# Substitutions in a nanobody against an SMI1/KNR4 family protein

The target was an SMI1/KNR4 family protein from Bacillaceae: MQAIWAEDNMGISLESATDTTVREAEERLGVVLPLTYVALVKVQNGGSLTANAVPSPSQDIQEPYIEVEELFGIGNGGIYDSPYLIKEWDLPAGIVLFSRTGHSWLAFDYRQTKENPPIVYFEVDAETMEYPLADHFDAFLEMLYVEEGEEWEDADDEDEILTHQAFESINERKE

The starting nanobody, numbered sequentially along its chain, was: DVQLVESGGGLVQPGGSLRLSCAASESLSGFRVMAWYRQGPGEQRELVAVIVGDDAVDYADSVKGRFTISRDNAKNMVYLLMSNLRPEDTAVYYCNRNSRDPWGQGTQVTVSS

Computed backbone of the complex, before any changes:
Amino acid sequence: MQAIWAEDNMGISLESATDTTVREAEERLGVVLPLTYVALVKVQNGGSLTANAVPSPSQDIQEPYIEVEELFGIGNGGIYDSPYLIKEWDLPAGIVLFSRTGHSWLAFDYRQTKENPPIVYFEVDAETMEYPLADHFDAFLEMLYVEEGEEWEDADDEDEILTHQAFESINERKE
Amino acid sequence: DVQLVESGGGLVQPGGSLRLSCAASESLSGFRVMAWYRQGPGEQRELVAVIVGDDAVDYADSVKGRFTISRDNAKNMVYLLMSNLRPEDTAVYYCNRNSRDPWGQGTQVTVSS
């Protein structure tokens, strides 16, 4: 099985997460974090993923996938930044941001629950667009696949727009 | 569709141990998340343990320190080792990968003196 955390973790290294770290985060944020998210951050508290793409949740999105550059860990510089980033980017209250790519965000959606939240995707452009992505975090994890880009053309330009690894994206076909 | 078959349940006294098994009809290396759930009489099914990849694990607070999830991809098996069992652990136990249909038949665990 392919490792979940990428071997060449860039720009991570929040202090290691423990059960105490998780309990403090849940108290601070007023939520119950998904067990699968907690399992991951106890191994490594944030960083880049080996499988770094999910299929686009809507035909309104031009690209056939959205990029998942990293998962945020627990702490400052991670999910604790959610209240600040929500205000900064005019995002809805009641969410916890766990990933960012450019002007796009992935969030645990706690607006209707305090535990086992669905996953939502936001694009912030002239307007903020919101798309349901997955029923919960473990479904999101199964949607991840390796996006490889256009390897046959670009020695010096890494344009990663095309590759969809069908079998590891089995989530699309389970439905 | 993957088929998941639970086994290893039974009747045990409080403080006892059981090892549950989950056999998959397909290679488990294609599934990042495997989990054990349980459902007591008249209750909703609840998540009790998760494994992400090969070794990232977490547990519901009610079973933490007593239950251990593991997977053996070579045998297409997921396990739940349950120790120091309590009457409130009585339930039908299910394995699943993301809380989706179809569910298996489950395996009954009964903890009774």
């Amino acid at each position: 099985m392919q490792a979940i955390w990428a071997e060449d973790n860039m720009g991570i290294s929040l202090e290691s997460a423990t059960d105490t770290t998780v309990r403090e985060a849940e108290e601070r944020l007023g939520v119950v974090l998904p067990l699968t998210y907690v399992a991951l951050v106890k191994v490594q508290n944030g960083g880049s993923l080996t499988a770094n793409a999910v299929p686009s949740p809507s035909q309104d999105i031009q690209e056939p996938y959205i990029e998942v550059e990293e998962l945020f860990g627990i702490g400052n510089g991670g999910i604790y930044d959610s209240p600040y980033l929500i205000k900064e980017w005019d995002l809805p209250a009641g969410i916890v941001l766990f990933s960012r790519t450019g002007h796009s965000w992935l969030a645990f959606d706690y607006r209707q629950t305090k535990e086992n939240p669905p996953i939502v995707y936001f694009e912030v452009d002239a307007e903020t667009m919101e798309y349901p992505l997955a029923d919960h975090f473990d479904a999101f994890l199964e949607m991840l696949y390796v996006e490889e880009g256009e390897e046959w053309e670009d020695a010096d330009d890494e344009d990663e727009i095309l590759t969809h690894q069908a079998f590891e994206s089995i989530n699309e076909r389970k439905e | 569709d993957v088929q998941l078959v639970e086994s290893g349940g039974g009747l045990v006294q409080p403080g006892g141990s059981l090892r549950l098994s989950c056999a998959a009809s397909e290679s488990l290396s294609g599934f990042r998340v495997m989990a054990w759930y349980r459902q007591g009489p008249g209750e909703q099914r609840e998540l009790v343990a998760v494994i992400v990849g090969d070794d990232a694990v977490d547990y519901a607070d009610s079973v933490k320190g007593r239950f251990t999830i593991s997977r053996d991809n070579a045998k297409n098996m997921v396990y739940l080792l349950m120790s120091n069992l309590r009457p409130e652990d009585t339930a039908v136990y299910y394995c699943n990968r993301n809380s989706r249909d179809p569910w298996g038949q489950g395996t009954q665990v009964t903890v009774s003196s």

All structures and binding outcomes were computed predictions, and none was measured.

1. When Leu28 to Gly and Asp54 to Trp were put into the binder, predicted affinity fell sharply. Leu28 in CDR1 had grazed target Met1, and Asp54 in CDR2 had packed against it. The variant could not be placed reliably, so neither the flexible glycine nor the bulky indole could be singled out.

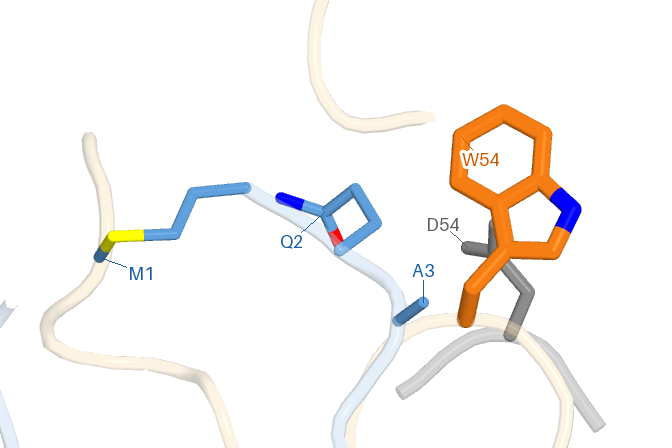
Asp54 to Trp near target Met1, Gln2 and Ala3, with the old side chain gray, the new one orange and target residues blue. Each close-up shows one of several predicted models, with close polar atoms joined by dashes; the text follows the consensus of the predictions, so the two can differ.

2. After Asp58 to Tyr and Arg100 to Lys, predicted affinity was lower. Asp58 in CDR2 had rested on target Leu35, Val38 and Ala39 and formed a salt bridge with target Lys42. Tyrosine kept only Leu35 and Val38, suggesting that its ring fitted this helix poorly. Neither residue at CDR3 position 100 made steady contact.

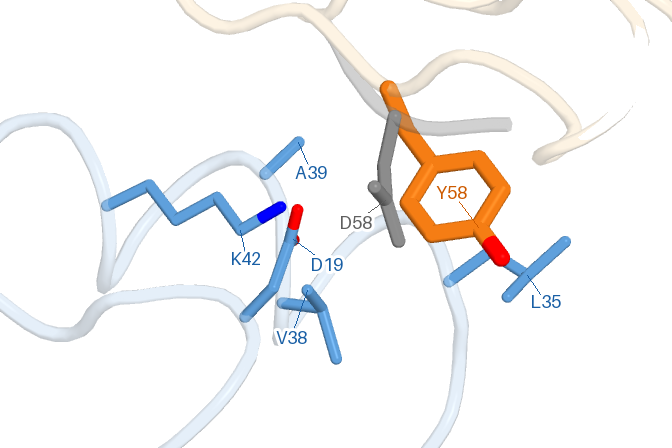
Asp58 to Tyr beside target Leu35, Val38, Ala39 and Lys42.

3. With Val33 to His and Ala56 to Phe, the modelled interaction lost much of its strength against the running best. Val33 in CDR1 had packed against target Thr36, Asp138 and Leu141, and Ala56 in CDR2 against target Ala39 and Leu40. No dependable pose emerged, possibly because rings overfilled these sites.

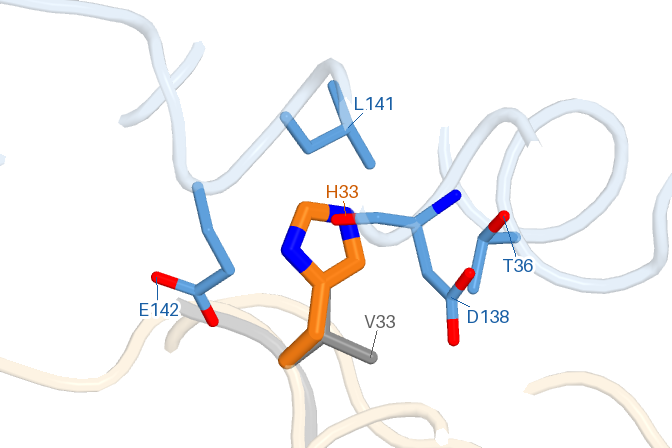
Val33 to His, laid onto the earlier pose, among target Thr36, Asp138, Leu141 and Glu142.

4. For the variant carrying Val50 to Ile and Asp58 to Glu, computed binding strength shrank greatly. The pose shifted, taking residue 58 to target Ile4 and Trp5. Val50 in CDR2 had rested on target Leu35 and Thr36, whereas isoleucine only brushed target Ile4 and Thr36. The helix may have left too little room for two longer side chains.

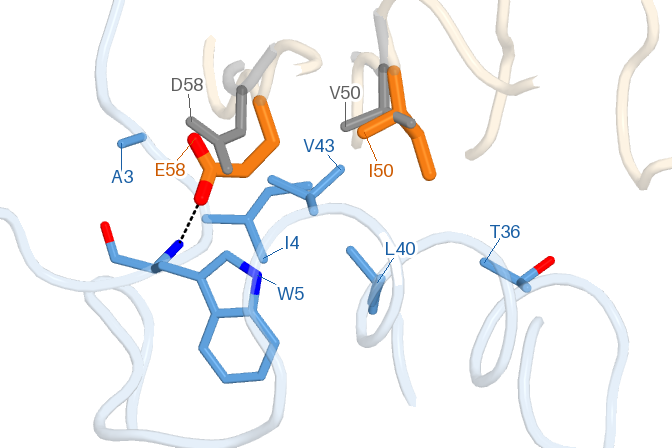
Asp58 to Glu and Val50 to Ile near target Ile4, Trp5 and Thr36, with the old binder laid onto the new pose.

5. Gly30 to Asn and Asp54 to Glu left the nanobody a stronger predicted binder, and both were carried forward. Asn30 in CDR1 grazed target Glu142, as glycine had, while Glu54 touched target Met1 more lightly than aspartate. These contacts did not explain the gain.

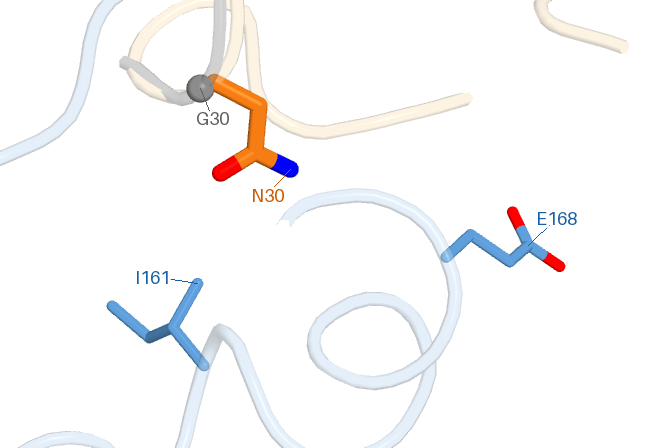
Gly30 to Asn with target Ile161 and Glu168.

6. Once Glu26 to Arg and Arg97 to Ile were made, predicted recognition continued essentially unaltered, and neither was retained. CDR1 position 26 had no steady contact with either charge, and CDR3 position 97 only skimmed target Glu142 before and after, which probably accounted for the tolerance.

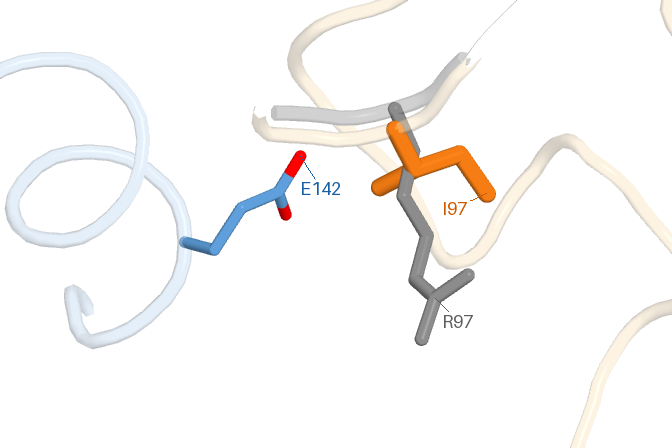
Arg97 to Ile beside target Glu142.

7. When Val50 to Ser and Asp58 to Asn were introduced, expected affinity fell steeply, and no reliable pose remained. Serine would offer less nonpolar surface to target Leu35 and Thr36, and asparagine could not form the salt bridge with target Lys42, but their effects were not separated.

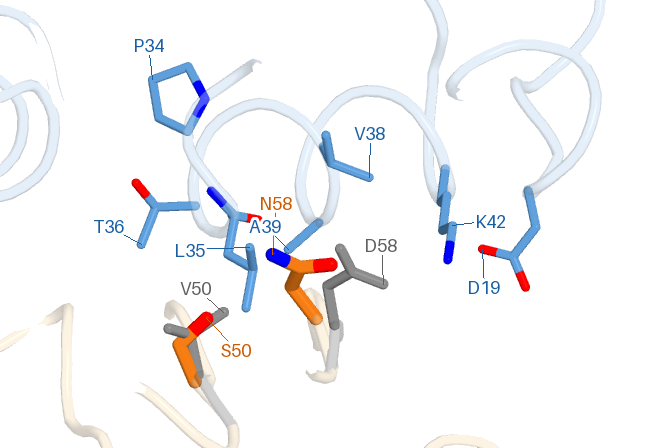
Asp58 to Asn and Val50 to Ser, laid onto the earlier pose, near target Leu35, Thr36 and Lys42.

8. After Ser29 to Gly and Gly53 to Leu, predicted affinity was about the same, and design 5 remained the running best. CDR1 position 29 still grazed target Met1. Leu53 in CDR2 packed against target Met1, Ala3 and Ile4, where glycine had made little contact. However, binder Arg32 and Arg71 lost their packing on Ile4 and Met1 respectively, perhaps cancelling the benefit.

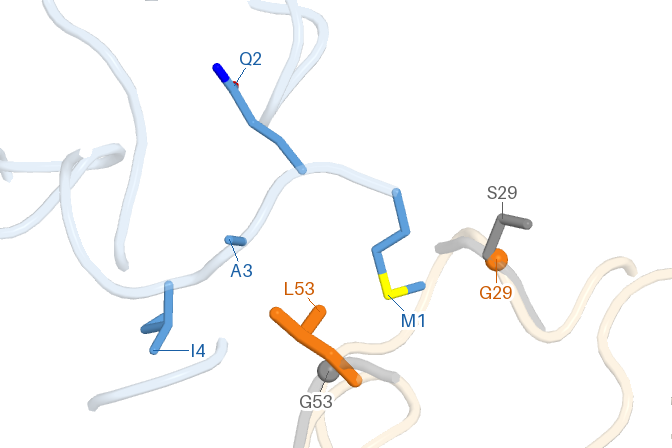
Gly53 to Leu and Ser29 to Gly near target Met1, Gln2, Ala3 and Ile4.

9. With Glu26 to Asp and Arg32 to Pro, the modelled interaction became far weaker than that of the running best. Position 26 still lacked steady contact. Arg32 in CDR1 had packed against target Ile4 and Leu144, hydrogen bonded to the target backbone at Leu141 and Leu144, and bonded through its own backbone to target Glu142. Proline, which has no hydrogen bond donor, merely rested on Glu142 and was the likelier cause.

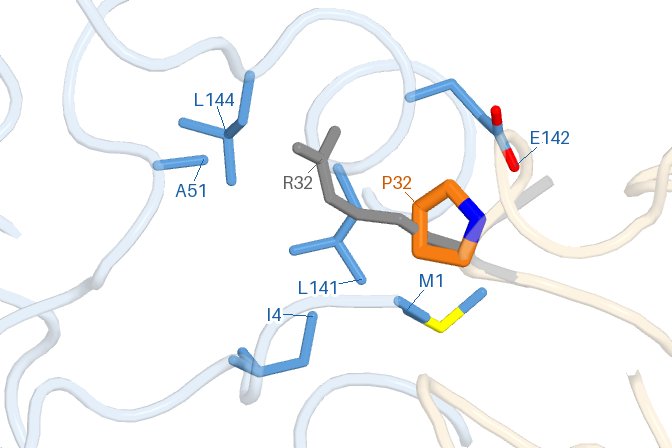
Arg32 to Pro among target Ile4, Leu141, Glu142 and Leu144.

10. For the variant carrying Phe31 to Asp and Asp58 to Leu, predicted binding strength shrank severely. Phe31 in CDR1 had brushed target Met1 and Glu142, whereas aspartate brought a like charge near that glutamate. Leu58 lay against target Leu35, Val38 and Lys42, but binder Leu47 and Val50 lost their packing on this helix. Repulsion and crowding could both have contributed.

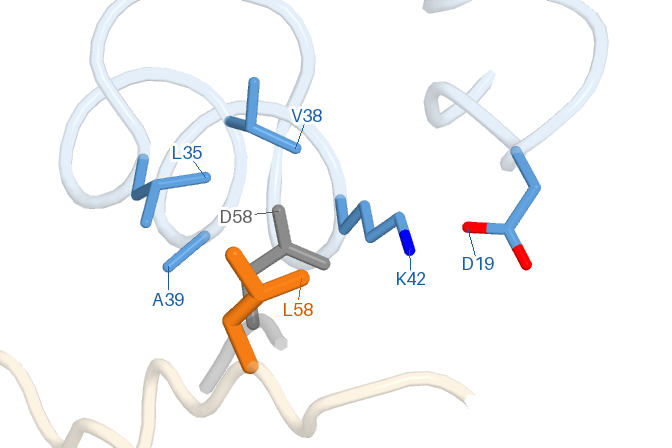
Asp58 to Leu beside target Leu35, Val38, Ala39 and Lys42.

11. Ser29 to Asn and Asp58 to Ala made the nanobody a stronger predicted binder and the new running best. Position 29 still only grazed target Met1. Ala58 preserved the packing on target Leu35, Val38 and Ala39, while shedding both the salt bridge to target Lys42 and the like charge near target Asp19. Binder Asn98 also regained packing on target His136. The bridge was thus dispensable, and a compact fit probably mattered more.

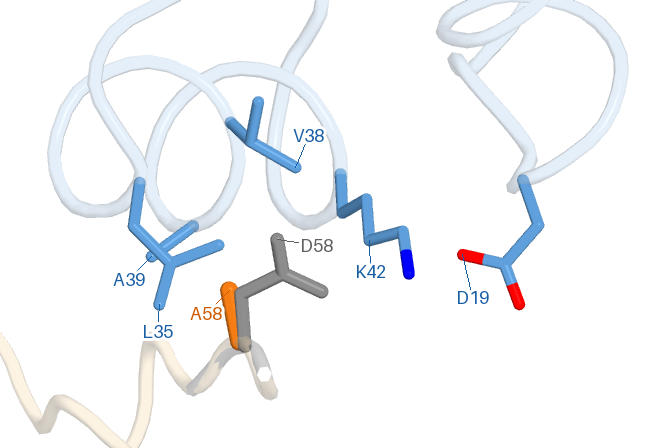
Asp58 to Ala among target Asp19, Leu35, Val38, Ala39 and Lys42.

12. Once Asn29 to Gly and Asn30 to Tyr were made, modelled recognition deteriorated greatly. Residue 30 exchanged a glancing contact with target Glu142 for packing on target Gln2, while binder residues 29 and 71 lost their contacts with target Met1. Because Gly29 had been tolerated in design 8, the bulky tyrosine was the more plausible cause.

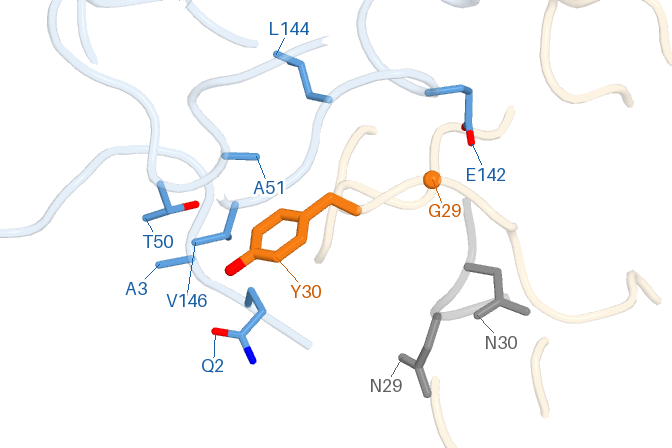
Asn30 to Tyr and Asn29 to Gly near target Gln2 and Glu142, with the old binder laid onto the new pose.

13. When Leu28 to Arg and Phe31 to Pro were put into CDR1, predicted affinity fell. Residue 28 lost its faint contact with target Met1, while Pro31 still skimmed target Met1 and Glu142. Binder Val33 no longer packed against target Thr36, suggesting an altered loop shape.

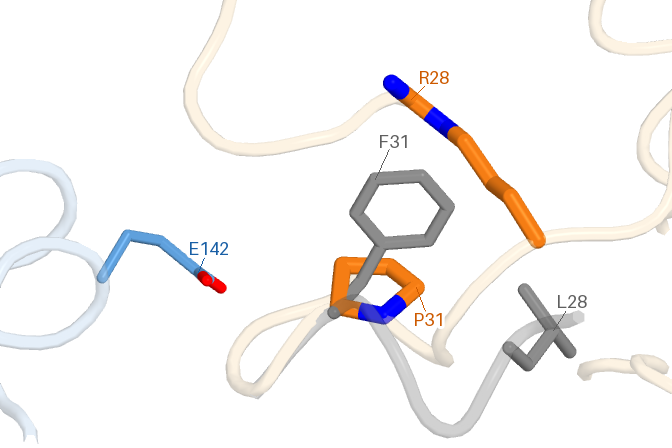
Phe31 to Pro and Leu28 to Arg with target Glu142.

14. After Val57 to Glu and Ala58 to Leu, computed affinity was much lower. CDR2 position 57 still grazed target Ala39, and leucine kept alanine's partners. Yet binder Val33 lost its packing on target Leu141, and binder Val50 on target Leu35 and Thr36. The same Val50 loss had accompanied Leu58 in design 10, suggesting that leucine propped the binder away from the helix.

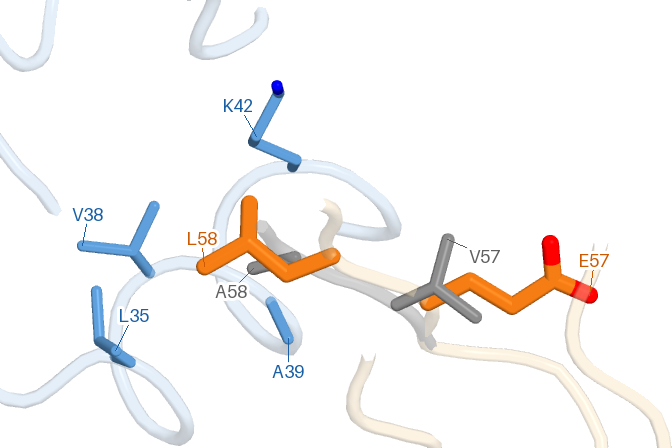
Ala58 to Leu and Val57 to Glu beside target Leu35, Val38 and Ala39.

15. With Asn98 to Arg and Arg100 to Thr, the predicted interaction gained strength over the running best, and both CDR3 substitutions were kept. Residue 98 retained target Asp138 and Ala139 and exchanged target His136 for Glu142, while residue 100, previously without steady contact, reached target Asp135. Binder Val33 and Arg97 gained packing on Glu142, and the backbone of binder Ser99 hydrogen bonded to Asp138. Arginine at 98 plausibly suited this acidic helix, although neither substitution was tested alone.

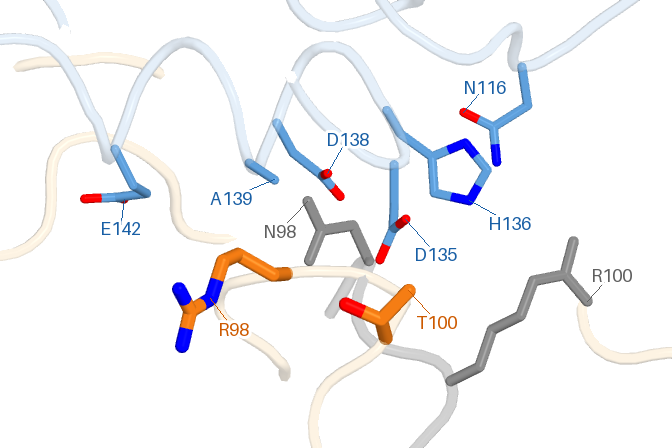
Asn98 to Arg and Arg100 to Thr near target Asp135, His136, Asp138, Ala139 and Glu142.

16. For the variant carrying Ala56 to Trp and Arg98 to Lys, expected binding strength shrank drastically, leaving no trustworthy pose. Lysine preserved the positive charge that had faced target Asp138 and Glu142, whereas tryptophan added great bulk where alanine had met target Ala39 and Leu40. As in design 3, crowding at position 56 was plausible but not isolated.

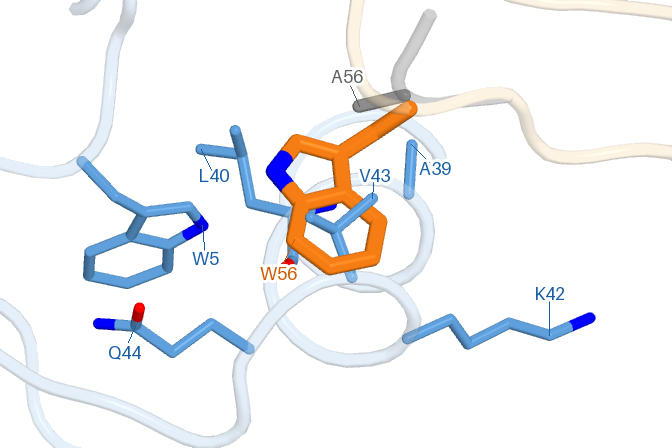
Ala56 to Trp, laid onto the earlier pose, near target Ala39, Leu40 and Val43.

Design 15 was the best overall and was predicted to bind far better than the start. It carried Ser29 to Asn, Gly30 to Asn, Asp54 to Glu, Asp58 to Ala, Asn98 to Arg and Arg100 to Thr.

Its sequence was: DVQLVESGGGLVQPGGSLRLSCAASESLNNFRVMAWYRQGPGEQRELVAVIVGEDAVAYADSVKGRFTISRDNAKNMVYLLMSNLRPEDTAVYYCNRRSTDPWGQGTQVTVSS

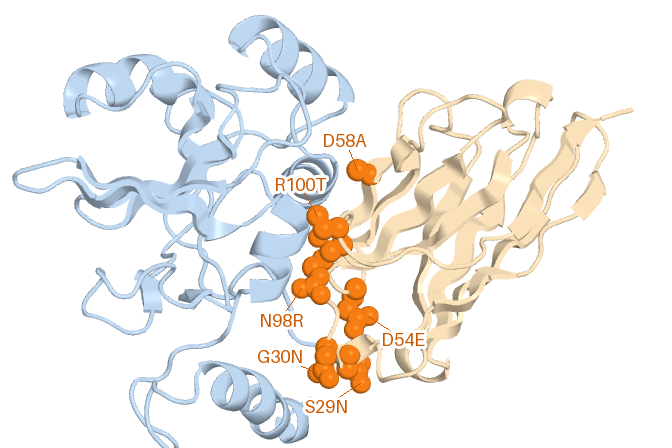
The final complex, with the target pale blue, the binder pale orange and side chains differing from the start as orange spheres.

Although paired substitutions left individual preferences uncertain, the predictions favored compact, nonpolar CDR2 side chains against the target helix bearing Leu35 to Leu40: binder Val50, Val52, Ala56 and Ala58, supported by framework Leu47. In CDR1 they favored Arg32, which hydrogen bonded to the target backbone, and Val33, which rested on target Asp138, Leu141 and Glu142. That acidic region appeared to suit a basic and polar CDR3, with Arg97 forming a salt bridge to target Glu142, Arg98 packing alongside, Ser99 bonding to target Asp138 and Thr100 meeting target Asp135. The predictions disfavored designs with aromatic rings at binder positions 30, 33 or 56, leucine, tyrosine or glutamate at 58, replacements of Val50, proline at 31 or 32, or an acid at 31 beside target Glu142.